# A Nanobody against Holo-[Acyl-Carrier-Protein] Synthase: Recognition at a Mixed Greasy and Charged Surface

The target is holo-[acyl-carrier-protein] synthase from the Terrabacteria group, the enzyme that transfers the phosphopantetheine arm of coenzyme A onto acyl carrier protein. The site considered here, built mostly from helices, poses a two-sided chemical problem. Ile10, Ile15, Phe25, Leu29, Phe52 and Trp68 offer greasy surface that rewards close packing. Threaded among them are the positive charges of Arg14, Arg21, Arg28 and Lys60 and the negative charges of Asp8 and Glu56, which are costly to bury without a suitable partner.

Target sequence: MIDGLGTDIIEIARIEAAMNRSPAFSKRLFTEAEVSYCSARGRPAQHFAGRFAAKEAVIKALGRAVPWREIEILNDERGKPVCTLHGKAREIAAGRRVLVSISHCETYSTAVAIALLEA

The binder is a nanobody, a single antibody domain that usually recognizes its target through three variable loops, CDR1 to CDR3. Residues are numbered sequentially along each chain, not by an antibody scheme.

Starting binder sequence: DVQLVESGGGLVQAGGSLRVSCAASGRTSSIELMGWFRQAPGKEREFVAAIISSDGSTYYADSVKGRFTISRDSAKNTVYLQMNSLKPEDTAVYYCAAMQFLSSRPGLQEALVDYWGQGTQVTVSS

The predicted pose of the binder on its target:
């Protein structure tokens, strides 16, 4: 049963500018694994923006603020983004499974998150 | 970069009023949202109020709505928090905060704050 739904859209250029202005921006919001993955892509800012949008969507789907680094979005072997919740974020999820999907165009990244009650 | 300096904190009796201010200096044109968090002893820092630089829209925590007013003097790059009908539970260190871009979620998002002030103490005696 779907317990929550969230979506977000963000300009890639705004994320890139925030990262360039403040190196702490990336450090506060992304895990080391996420930074390593995104930085290795041909268009790093696009991938950072996708994860930003995904974390925003997850927060909206859960309905409560959670620590951003405890929402970890990494790709599985097929390239599908998978959300893993750690620490406080996992406690707030209270056993709900969170699914994410990320899409982008040249200028925007968008994401959807669904929080599922396990039956 | 950007520096935020709070002033105006102090001791006030319950029911009284106090105004705190936050002056921003440096590359202030990049700031899209400014406002206030507070932290009482032994508690987590919590959102209080925010104002959007471009259109002056304001956001308030439920606990302060109707009592606190945030305002901006764009010529001075200064944000004010007018606190009326103060209660002992309003006792906290008040932190100025600034964000470089708006989130789709309302108000100040602590994780997205780019710049913090050092805080000013507000003490409300009973």
């Amino acid at each position: 049963m779907i317990d929550g739904l969230g979506t977000d859209i963000i300009e890639i250029a705004r994320i890139e500018a925030a990262m360039n202005r403040s190196p702490a921006f990336s450090k506060r919001l992304f895990t080391e694994a996420e930074v390593s993955y995104c930085s290795a892509r041909g268009r790093p800012a696009q991938h950072f923006a996708g994860r930003f949008a995904a974390k925003e969507a997850v927060i909206k789907a859960l309905g409560r603020a959670v620590p951003w680094r405890e929402i970890e979005i990494l790709n599985d072997e097929r390239g599908k983004p998978v959300c893993t919740l750690h620490g406080k974020a996992r406690e707030i999820a209270a056993g709900r499974r969170v699914l994410v999907s990320i899409s982008h165009c040249e200028t925007y990244s968008t994401a959807v998150a669904i929080a599922l009650l396990e039956a | 970069d950007v520096q935020l300096v709070e002033s105006g904190g102090g001791l006030v009796q319950a029911g009284g009023s106090l105004r705190v201010s936050c002056a921003a200096s440096g590359r202030t044109s990049s700031i899209e949202l400014m406002g206030w968090f507070r932290q009482a002893p032994g508690k987590e820092r919590e959102f209080v109020a925010a104002i959007i630089s471009s259109d002056g829209s304001t956001y308030y925590a439920d606990s302060v709505k109707g009592r606190f007013t945030i305002s901006r003097d764009s010529a001075k790059n200064t944000v004010y928090l007018q606190m009326n009908s103060l209660k002992p539970e309003d006792t906290a260190v008040y932190y100025c905060a600034a964000m470089q871009f708006l989130s789709s979620r309302p108000g100040l998002q602590e994780a997205l704050v780019d710049y913090w002030g050092q805080g000013t103490q507000v003490t409300v005696s009973s």

In the starting model, CDR3 supplies most of the interface and CDR1 touches its edge. Structures and outcomes alike are computed, not measured: each effect on binding is inferred from a modelled complex and from how convincing its interface looks. Each candidate is compared with the parent sequence, meaning the best design so far.

## 1. Glutamine 100 to glutamate

Per the model, glutamine 100 to glutamate, in CDR3, probably enhances recognition of the target, by a plain margin. In the parent sequence, Gln100 hydrogen-bonds to the target's Arg21 and packs against it. Glu100 keeps the packing and replaces the hydrogen bond with a salt bridge. The likely reason is charge: a negative side chain suits a positive arginine better than a neutral one does. The gain comes despite the loss of Ser30's packing on Arg21 and of a backbone hydrogen bond from the binder's Val113 to the target's Arg28. The mutation is carried forward.

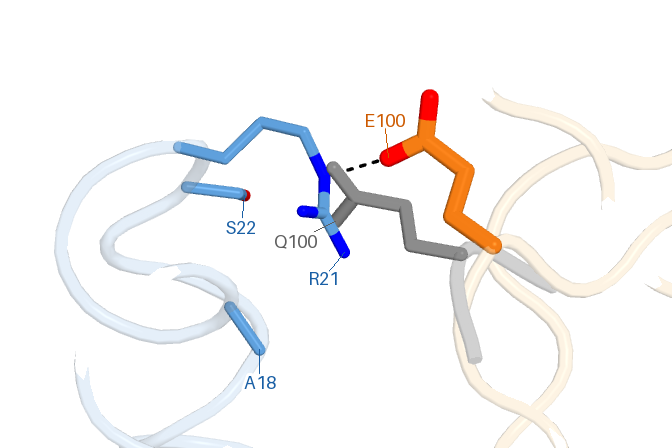
Glutamine 100 to glutamate, with the old side chain in gray, the new one in orange and the target's Ala18, Arg21 and Ser22 in blue. In every panel, a dashed line is a polar contact in that particular model; the text counts only contacts that most of the models share.

## 2. Arginine 27 to serine, with phenylalanine 101 to alanine

The double mutant, arginine 27 to serine in CDR1 and phenylalanine 101 to alanine in CDR3, is predicted to bind the target far less avidly than the parent sequence, which stays in place. Before the change, the binder's Arg27 sits near the target's Arg21, two like charges, while Phe101 packs against Ile10, Arg14, Ile15 and Phe52. The model finds no reliable placement for the mutant, so its new contacts cannot be read. Alanine is too small to replace the aromatic ring's packing, which may explain much of the loss, but the two mutations are not separated.

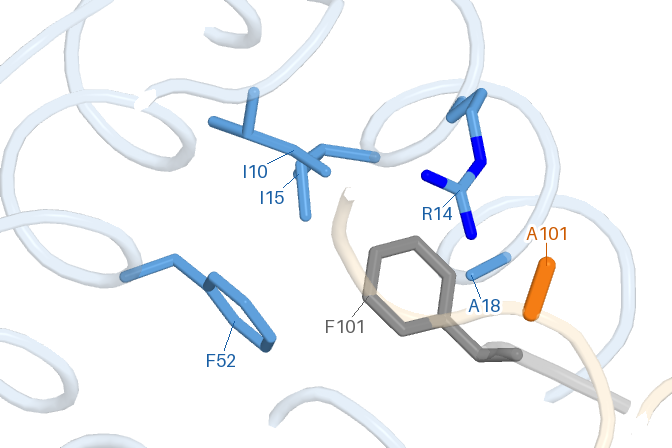
Phenylalanine 101 to alanine, laid onto the earlier design's pose, near the target's Ile10, Arg14, Ile15, Ala18 and Phe52.

## 3. Leucine 102 to glycine

The leucine 102 to glycine mutation, in CDR3, is predicted to compromise affinity for the target severely, and the parent sequence is kept. The only contact listed for Leu102 is a hydrogen bond from its backbone to the target's Arg14. Glycine has a backbone too, so that contact alone does not explain the loss. Perhaps the loop needs leucine's greasy bulk to hold its shape, but with no trustworthy pose for the mutant this remains a guess.

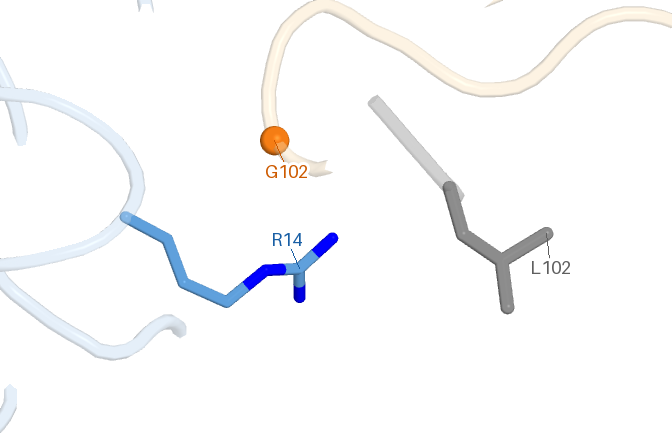
Leucine 102 to glycine, laid onto the earlier design's pose, near the target's Arg14.

## 4. Arginine 27 to asparagine, with serine 104 to asparagine

Seemingly, the variant with arginine 27 to asparagine and serine 104 to asparagine has lower predicted affinity for the target than the parent sequence, a plain setback, and it is not carried forward. In the parent, CDR3's Ser104 hydrogen-bonds to the target's Asp8 and Lys60, while Arg27 again lies close to Arg21. The variant's interface is not modelled with confidence. Asparagine can also hydrogen-bond, so polarity is not what is missing at 104; its larger size may be the difficulty. Which mutation does the harm is unresolved.

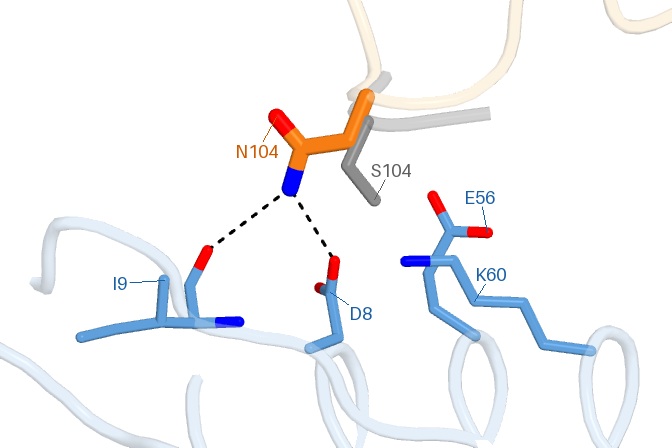
Serine 104 to asparagine, near the target's Asp8, Ile9, Glu56 and Lys60.

## 5. Methionine 34 to valine, with alanine 111 to glycine

The form of the binder carrying methionine 34 to valine and alanine 111 to glycine is predicted to grip the target less tightly, by a plain margin, so the parent sequence stands. Residue 34, in CDR1, has no steady contact with the target before or after. In CDR3, Ala111 gives a backbone hydrogen bond to Arg28 and packs on Trp68; Gly111 keeps only fleeting contact with Arg28, Leu29 and Trp68.

Nearby, Arg105 loses its salt bridge with Glu56 and its packing on Ile59, and Ser104 loses its hydrogen bond to Asp8. Ser103 gains packing on Phe52, and Gln109 gains a hydrogen bond to Glu56. Glycine's missing side chain plausibly weakens the packing, though the pair was tested together.

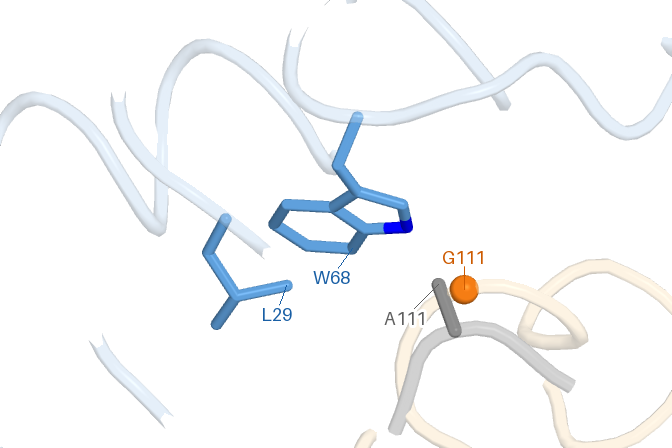
Alanine 111 to glycine, near the target's Leu29 and Trp68.

## 6. Leucine 112 to phenylalanine, with valine 113 to glutamate

Leucine 112 to phenylalanine combined with valine 113 to glutamate, both in CDR3, is predicted to be strongly unfavorable for binding. The parent sequence remains. Its Leu112 packs among the target's Leu29, Phe52 and Trp68, while Val113 makes only marginal contact with Arg28. On charge alone, a glutamate near Arg28 looks attractive, yet the model offers no dependable pose for the pair. Phenylalanine is greasy like leucine but larger and flatter, and may not fit the same space. The blame cannot be divided between the two.

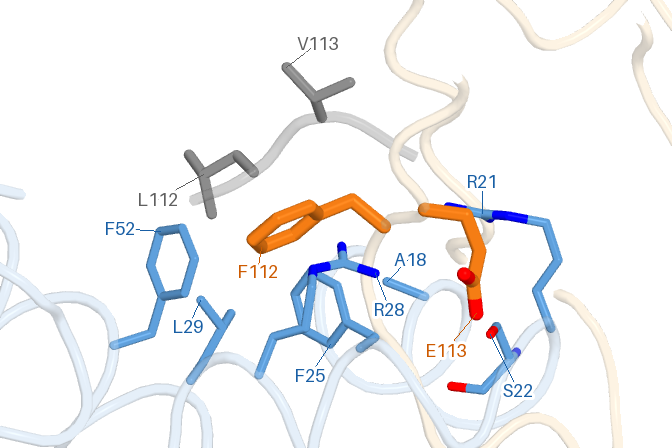
Leucine 112 to phenylalanine and valine 113 to glutamate, laid onto the earlier design's pose, near the target's Ala18, Arg21, Ser22, Phe25, Arg28, Leu29 and Phe52.

## 7. Leucine 102 to aspartate

Per the model, leucine 102 to aspartate probably impairs recognition of the target, and by a large margin; the parent sequence is retained. Here the leucine gives way to a negative charge near the positive Arg14, to which residue 102 already hydrogen-bonds through its backbone. Opposite charges might be expected to help, but no confident interface emerges. Like glycine, aspartate lacks leucine's greasy bulk, which is the simplest inference that covers both substitutions, although the listed contacts do not show what that bulk does.

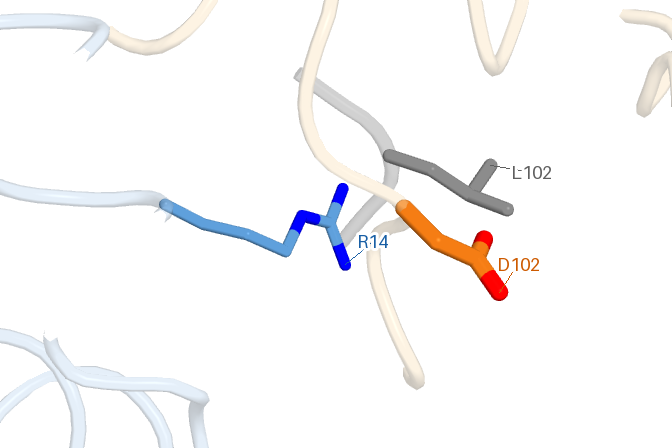
Leucine 102 to aspartate, near the target's Arg14.

## 8. Serine 104 to glutamine

The serine 104 to glutamine mutant is predicted to bind the target far less avidly than the parent sequence, which is therefore kept. Ser104 again starts with hydrogen bonds to Asp8 and Lys60, and again the replacement yields no pose that can be trusted. Glutamine is polar and able to hydrogen-bond, but it is much longer than serine. With no second mutation to share the blame, the result supports the idea that side-chain size is limited here.

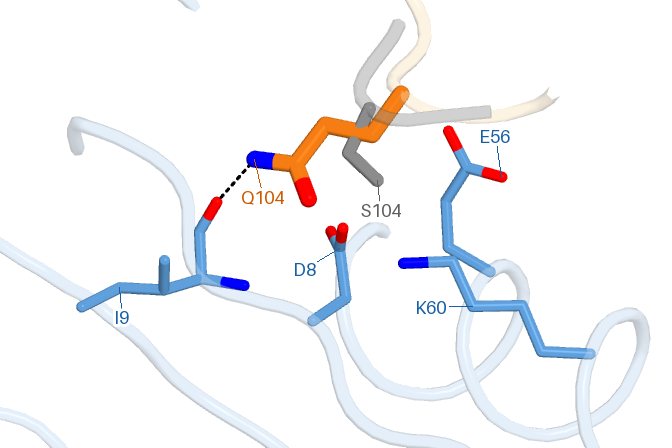
Serine 104 to glutamine, near the target's Asp8, Ile9, Glu56 and Lys60.

## 9. Arginine 27 to glycine, with leucine 112 to isoleucine

Arginine 27 to glycine together with leucine 112 to isoleucine is predicted to compromise affinity for the target severely, and neither mutation is carried forward. The first removes a positive charge from the neighborhood of the target's Arg21. The second keeps a greasy side chain of the same size but moves its branch point, where Leu112 had packed on Leu29, Phe52 and Trp68. The mutant's placement is uncertain. Leucine's particular shape may matter at 112, but the pairing leaves that unproven.

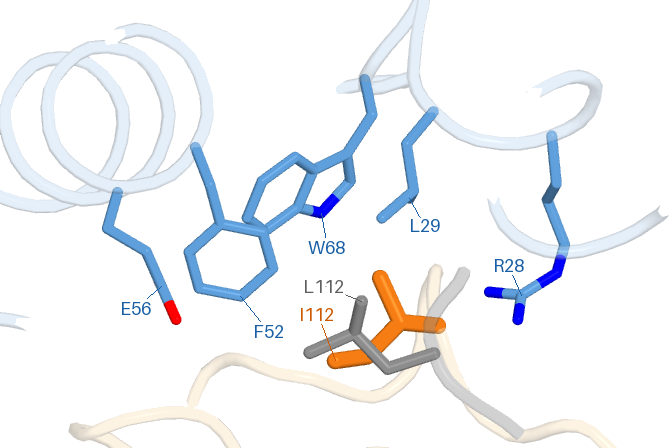
Leucine 112 to isoleucine, near the target's Arg28, Leu29, Phe52, Glu56 and Trp68.

## 10. Glutamate 32 to glutamine, with alanine 111 to aspartate

Seemingly, the variant with glutamate 32 to glutamine in CDR1 and alanine 111 to aspartate in CDR3 has much higher predicted affinity for the target than the parent sequence, and it becomes the new parent. Glu32 has only slight contact with Arg14, and Gln32 has none that lasts. Asp111 keeps the backbone hydrogen bond to Arg28 and the packing on Trp68, and its side chain adds a hydrogen bond to Trp68's backbone. That added polar contact is a plausible source of the gain. Arg27 also no longer sits close to Arg21, and the two mutations are not tested apart.

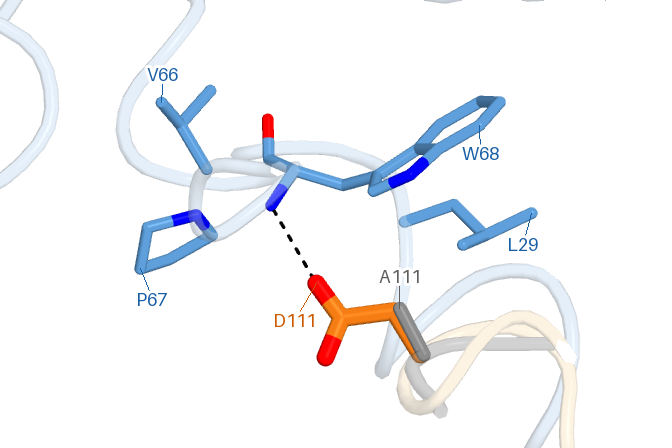
Alanine 111 to aspartate, near the target's Leu29, Val66, Pro67 and Trp68.

## 11. Isoleucine 52 to arginine, with arginine 105 to leucine

The form of the binder with isoleucine 52 to arginine in CDR2 and arginine 105 to leucine in CDR3 is predicted to grip the target more tightly, a plain improvement that is carried forward. Residue 52 has no steady contact either way. Arg105 forms a salt bridge with Glu56 and packs on Ile59 and Lys60; Leu105 gives up the salt bridge but packs on all three.

Around it, Ser104 gains hydrogen bonds to Glu56 through both side chain and backbone, and Leu112 gains packing on Phe25, while Glu100 loses its packing on Arg21. Leucine's greasy side chain may suit Ile59, and it puts no positive charge beside Lys60. The share owed to residue 52 is unknown.

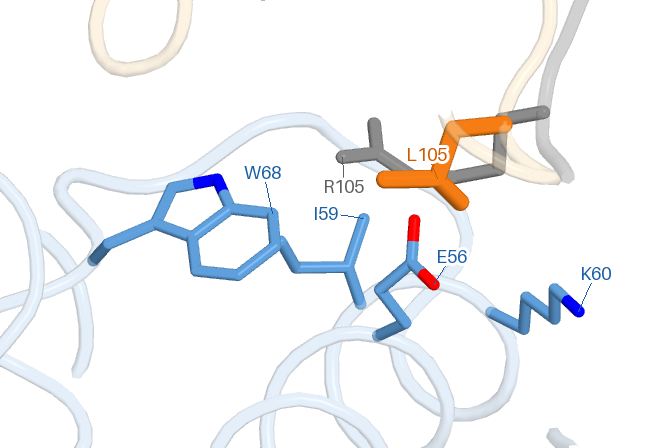
Arginine 105 to leucine, near the target's Glu56, Ile59, Lys60 and Trp68.

## 12. Serine 30 to aspartate

Serine 30 to aspartate, in CDR1, is predicted to be neutral for binding, so the parent sequence is left unchanged. In the current parent, Ser30 no longer has a steady contact with the target, and Asp30 does not gain one. A new negative charge seems to matter little where it meets no partner.

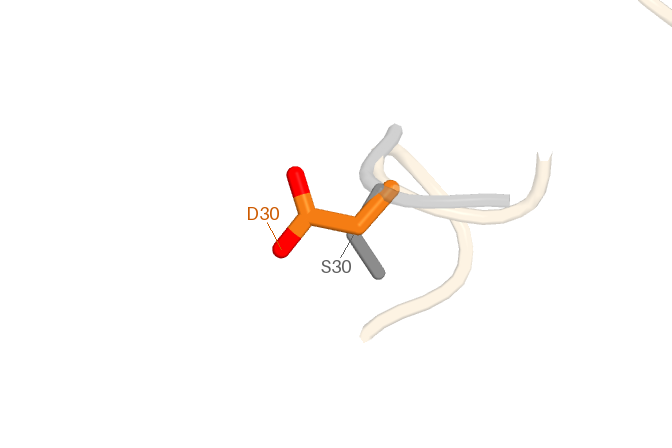
Serine 30 to aspartate, with no target residue close enough to be drawn.

## 13. Phenylalanine 101 to leucine

Per the model, phenylalanine 101 to leucine probably impairs recognition of the target, a plain loss, and the parent sequence is kept. Phe101 packs on Ile10, Arg14, Ile15, Ala18, Phe25 and Phe52. Leu101 retains only Arg14, Phe25 and Phe52. Ser104 also loses its side-chain hydrogen bond to Glu56, Leu112 loses Phe25, and Arg27 returns to the vicinity of Arg21. Leucine is greasy but smaller than phenylalanine and not aromatic, so it probably covers less of this surface.

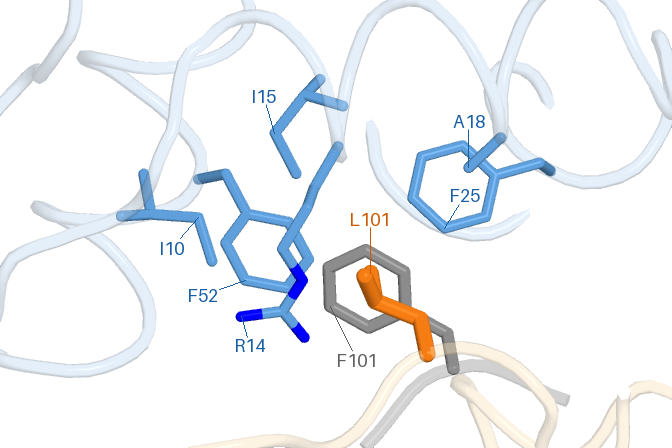
Phenylalanine 101 to leucine, near the target's Ile10, Arg14, Ile15, Ala18, Phe25 and Phe52.

## 14. Serine 104 to threonine, with aspartate 114 to leucine

The double mutant, serine 104 to threonine and aspartate 114 to leucine, both in CDR3, is predicted to bind the target far less avidly than the parent sequence, which stays. Ser104 hydrogen-bonds to Asp8, Glu56 and Lys60; Thr104 keeps only Lys60, on which it also packs. Asp114 forms a salt bridge with Arg28, which Leu114 exchanges for packing on Phe25.

Elsewhere, Leu102 loses its backbone hydrogen bond to Arg14 while Glu100 gains one, and Leu105 trades Lys60 for Ala65. Leu112 loses Phe25, and Arg27 again approaches Arg21. Losing the negative charge opposite Arg28 probably hurts, as may threonine's extra bulk, but their shares cannot be told apart.

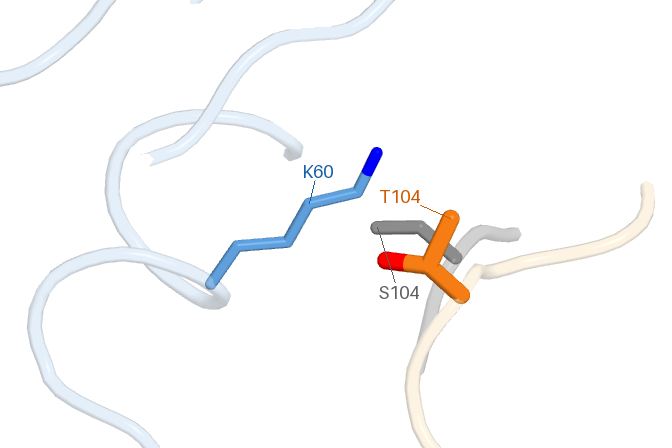
Serine 104 to threonine, with the old binder laid onto the new pose, near the target's Lys60.

## 15. Methionine 99 to glutamine

The methionine 99 to glutamine mutation, in CDR3, is predicted to spare affinity for the target, leaving it about the same, so the parent sequence is retained. Neither side chain makes a steady contact with the target. Exchanging a greasy residue for a polar one appears to cost little at a position that does not take part in the interface.

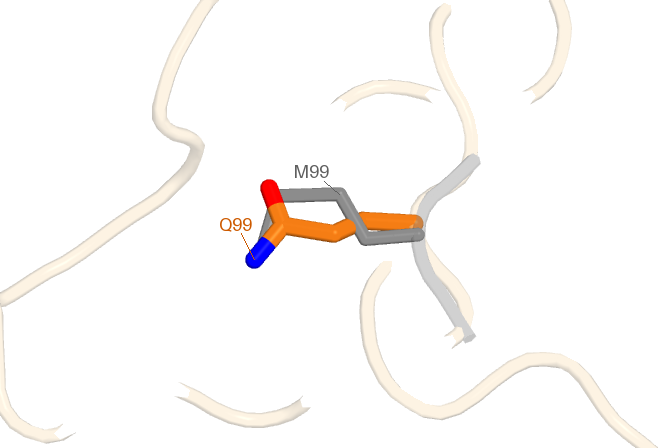
Methionine 99 to glutamine, with no target residue close enough to be drawn.

## The resulting binder

The best design overall is the parent sequence reached with candidate 11. It carries Gln32, Arg52, Glu100, Leu105 and Asp111, and is predicted to bind far better than the starting nanobody.

Final binder sequence: DVQLVESGGGLVQAGGSLRVSCAASGRTSSIQLMGWFRQAPGKEREFVAAIRSSDGSTYYADSVKGRFTISRDSAKNTVYLQMNSLKPEDTAVYYCAAMEFLSSLPGLQEDLVDYWGQGTQVTVSS

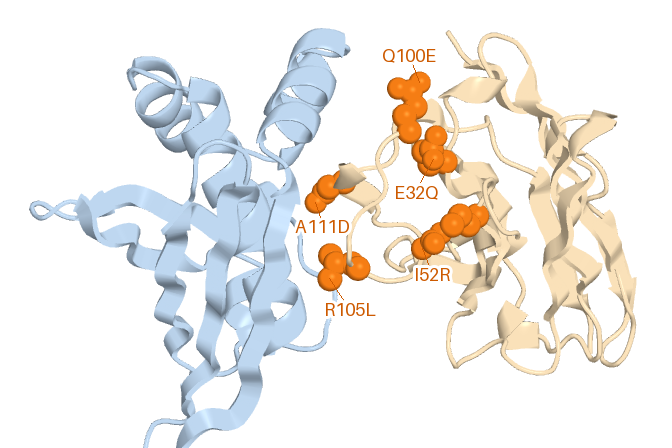
The whole final complex, with the target in pale blue, the binder in pale orange and the side chains that differ from the start as orange spheres.

## What this site wants from a binder

The predictions favor a CDR3 that alternates greasy and polar side chains to match the target. At position 101 they favor a large aromatic: phenylalanine spans Ile10, Ile15 and Phe52, and both smaller replacements rank lower, though alanine was tried only alongside another mutation. At 112 they favor leucine, packed among Phe25, Leu29, Phe52 and Trp68; phenylalanine and isoleucine both fail there, each in a pair. Leucine also looks important at 102, for reasons the contacts do not reveal.

Charge is best placed opposite its complement. Glutamate at 100 suits Arg21, and aspartate at 114 pairs with Arg28, although its replacement was tested only in company. Position 104 favors small, polar serine beside Asp8, Glu56 and Lys60; every larger polar residue tried there coincides with a loss, and glutamine does so alone.

Aspartate at 111, which can reach Trp68's backbone, and leucine at 105, against Ile59, both look favorable, with the caution that each arrived with a second mutation. Position 27 remains open, since it was never changed alone. Positions 30 and 99 tolerate the changes tried, but offer little leverage.

What the predictions advise against is trimming the greasy anchors, crowding serine 104, and assuming that an opposite charge near an arginine always helps: aspartate at 102, close to Arg14, does not.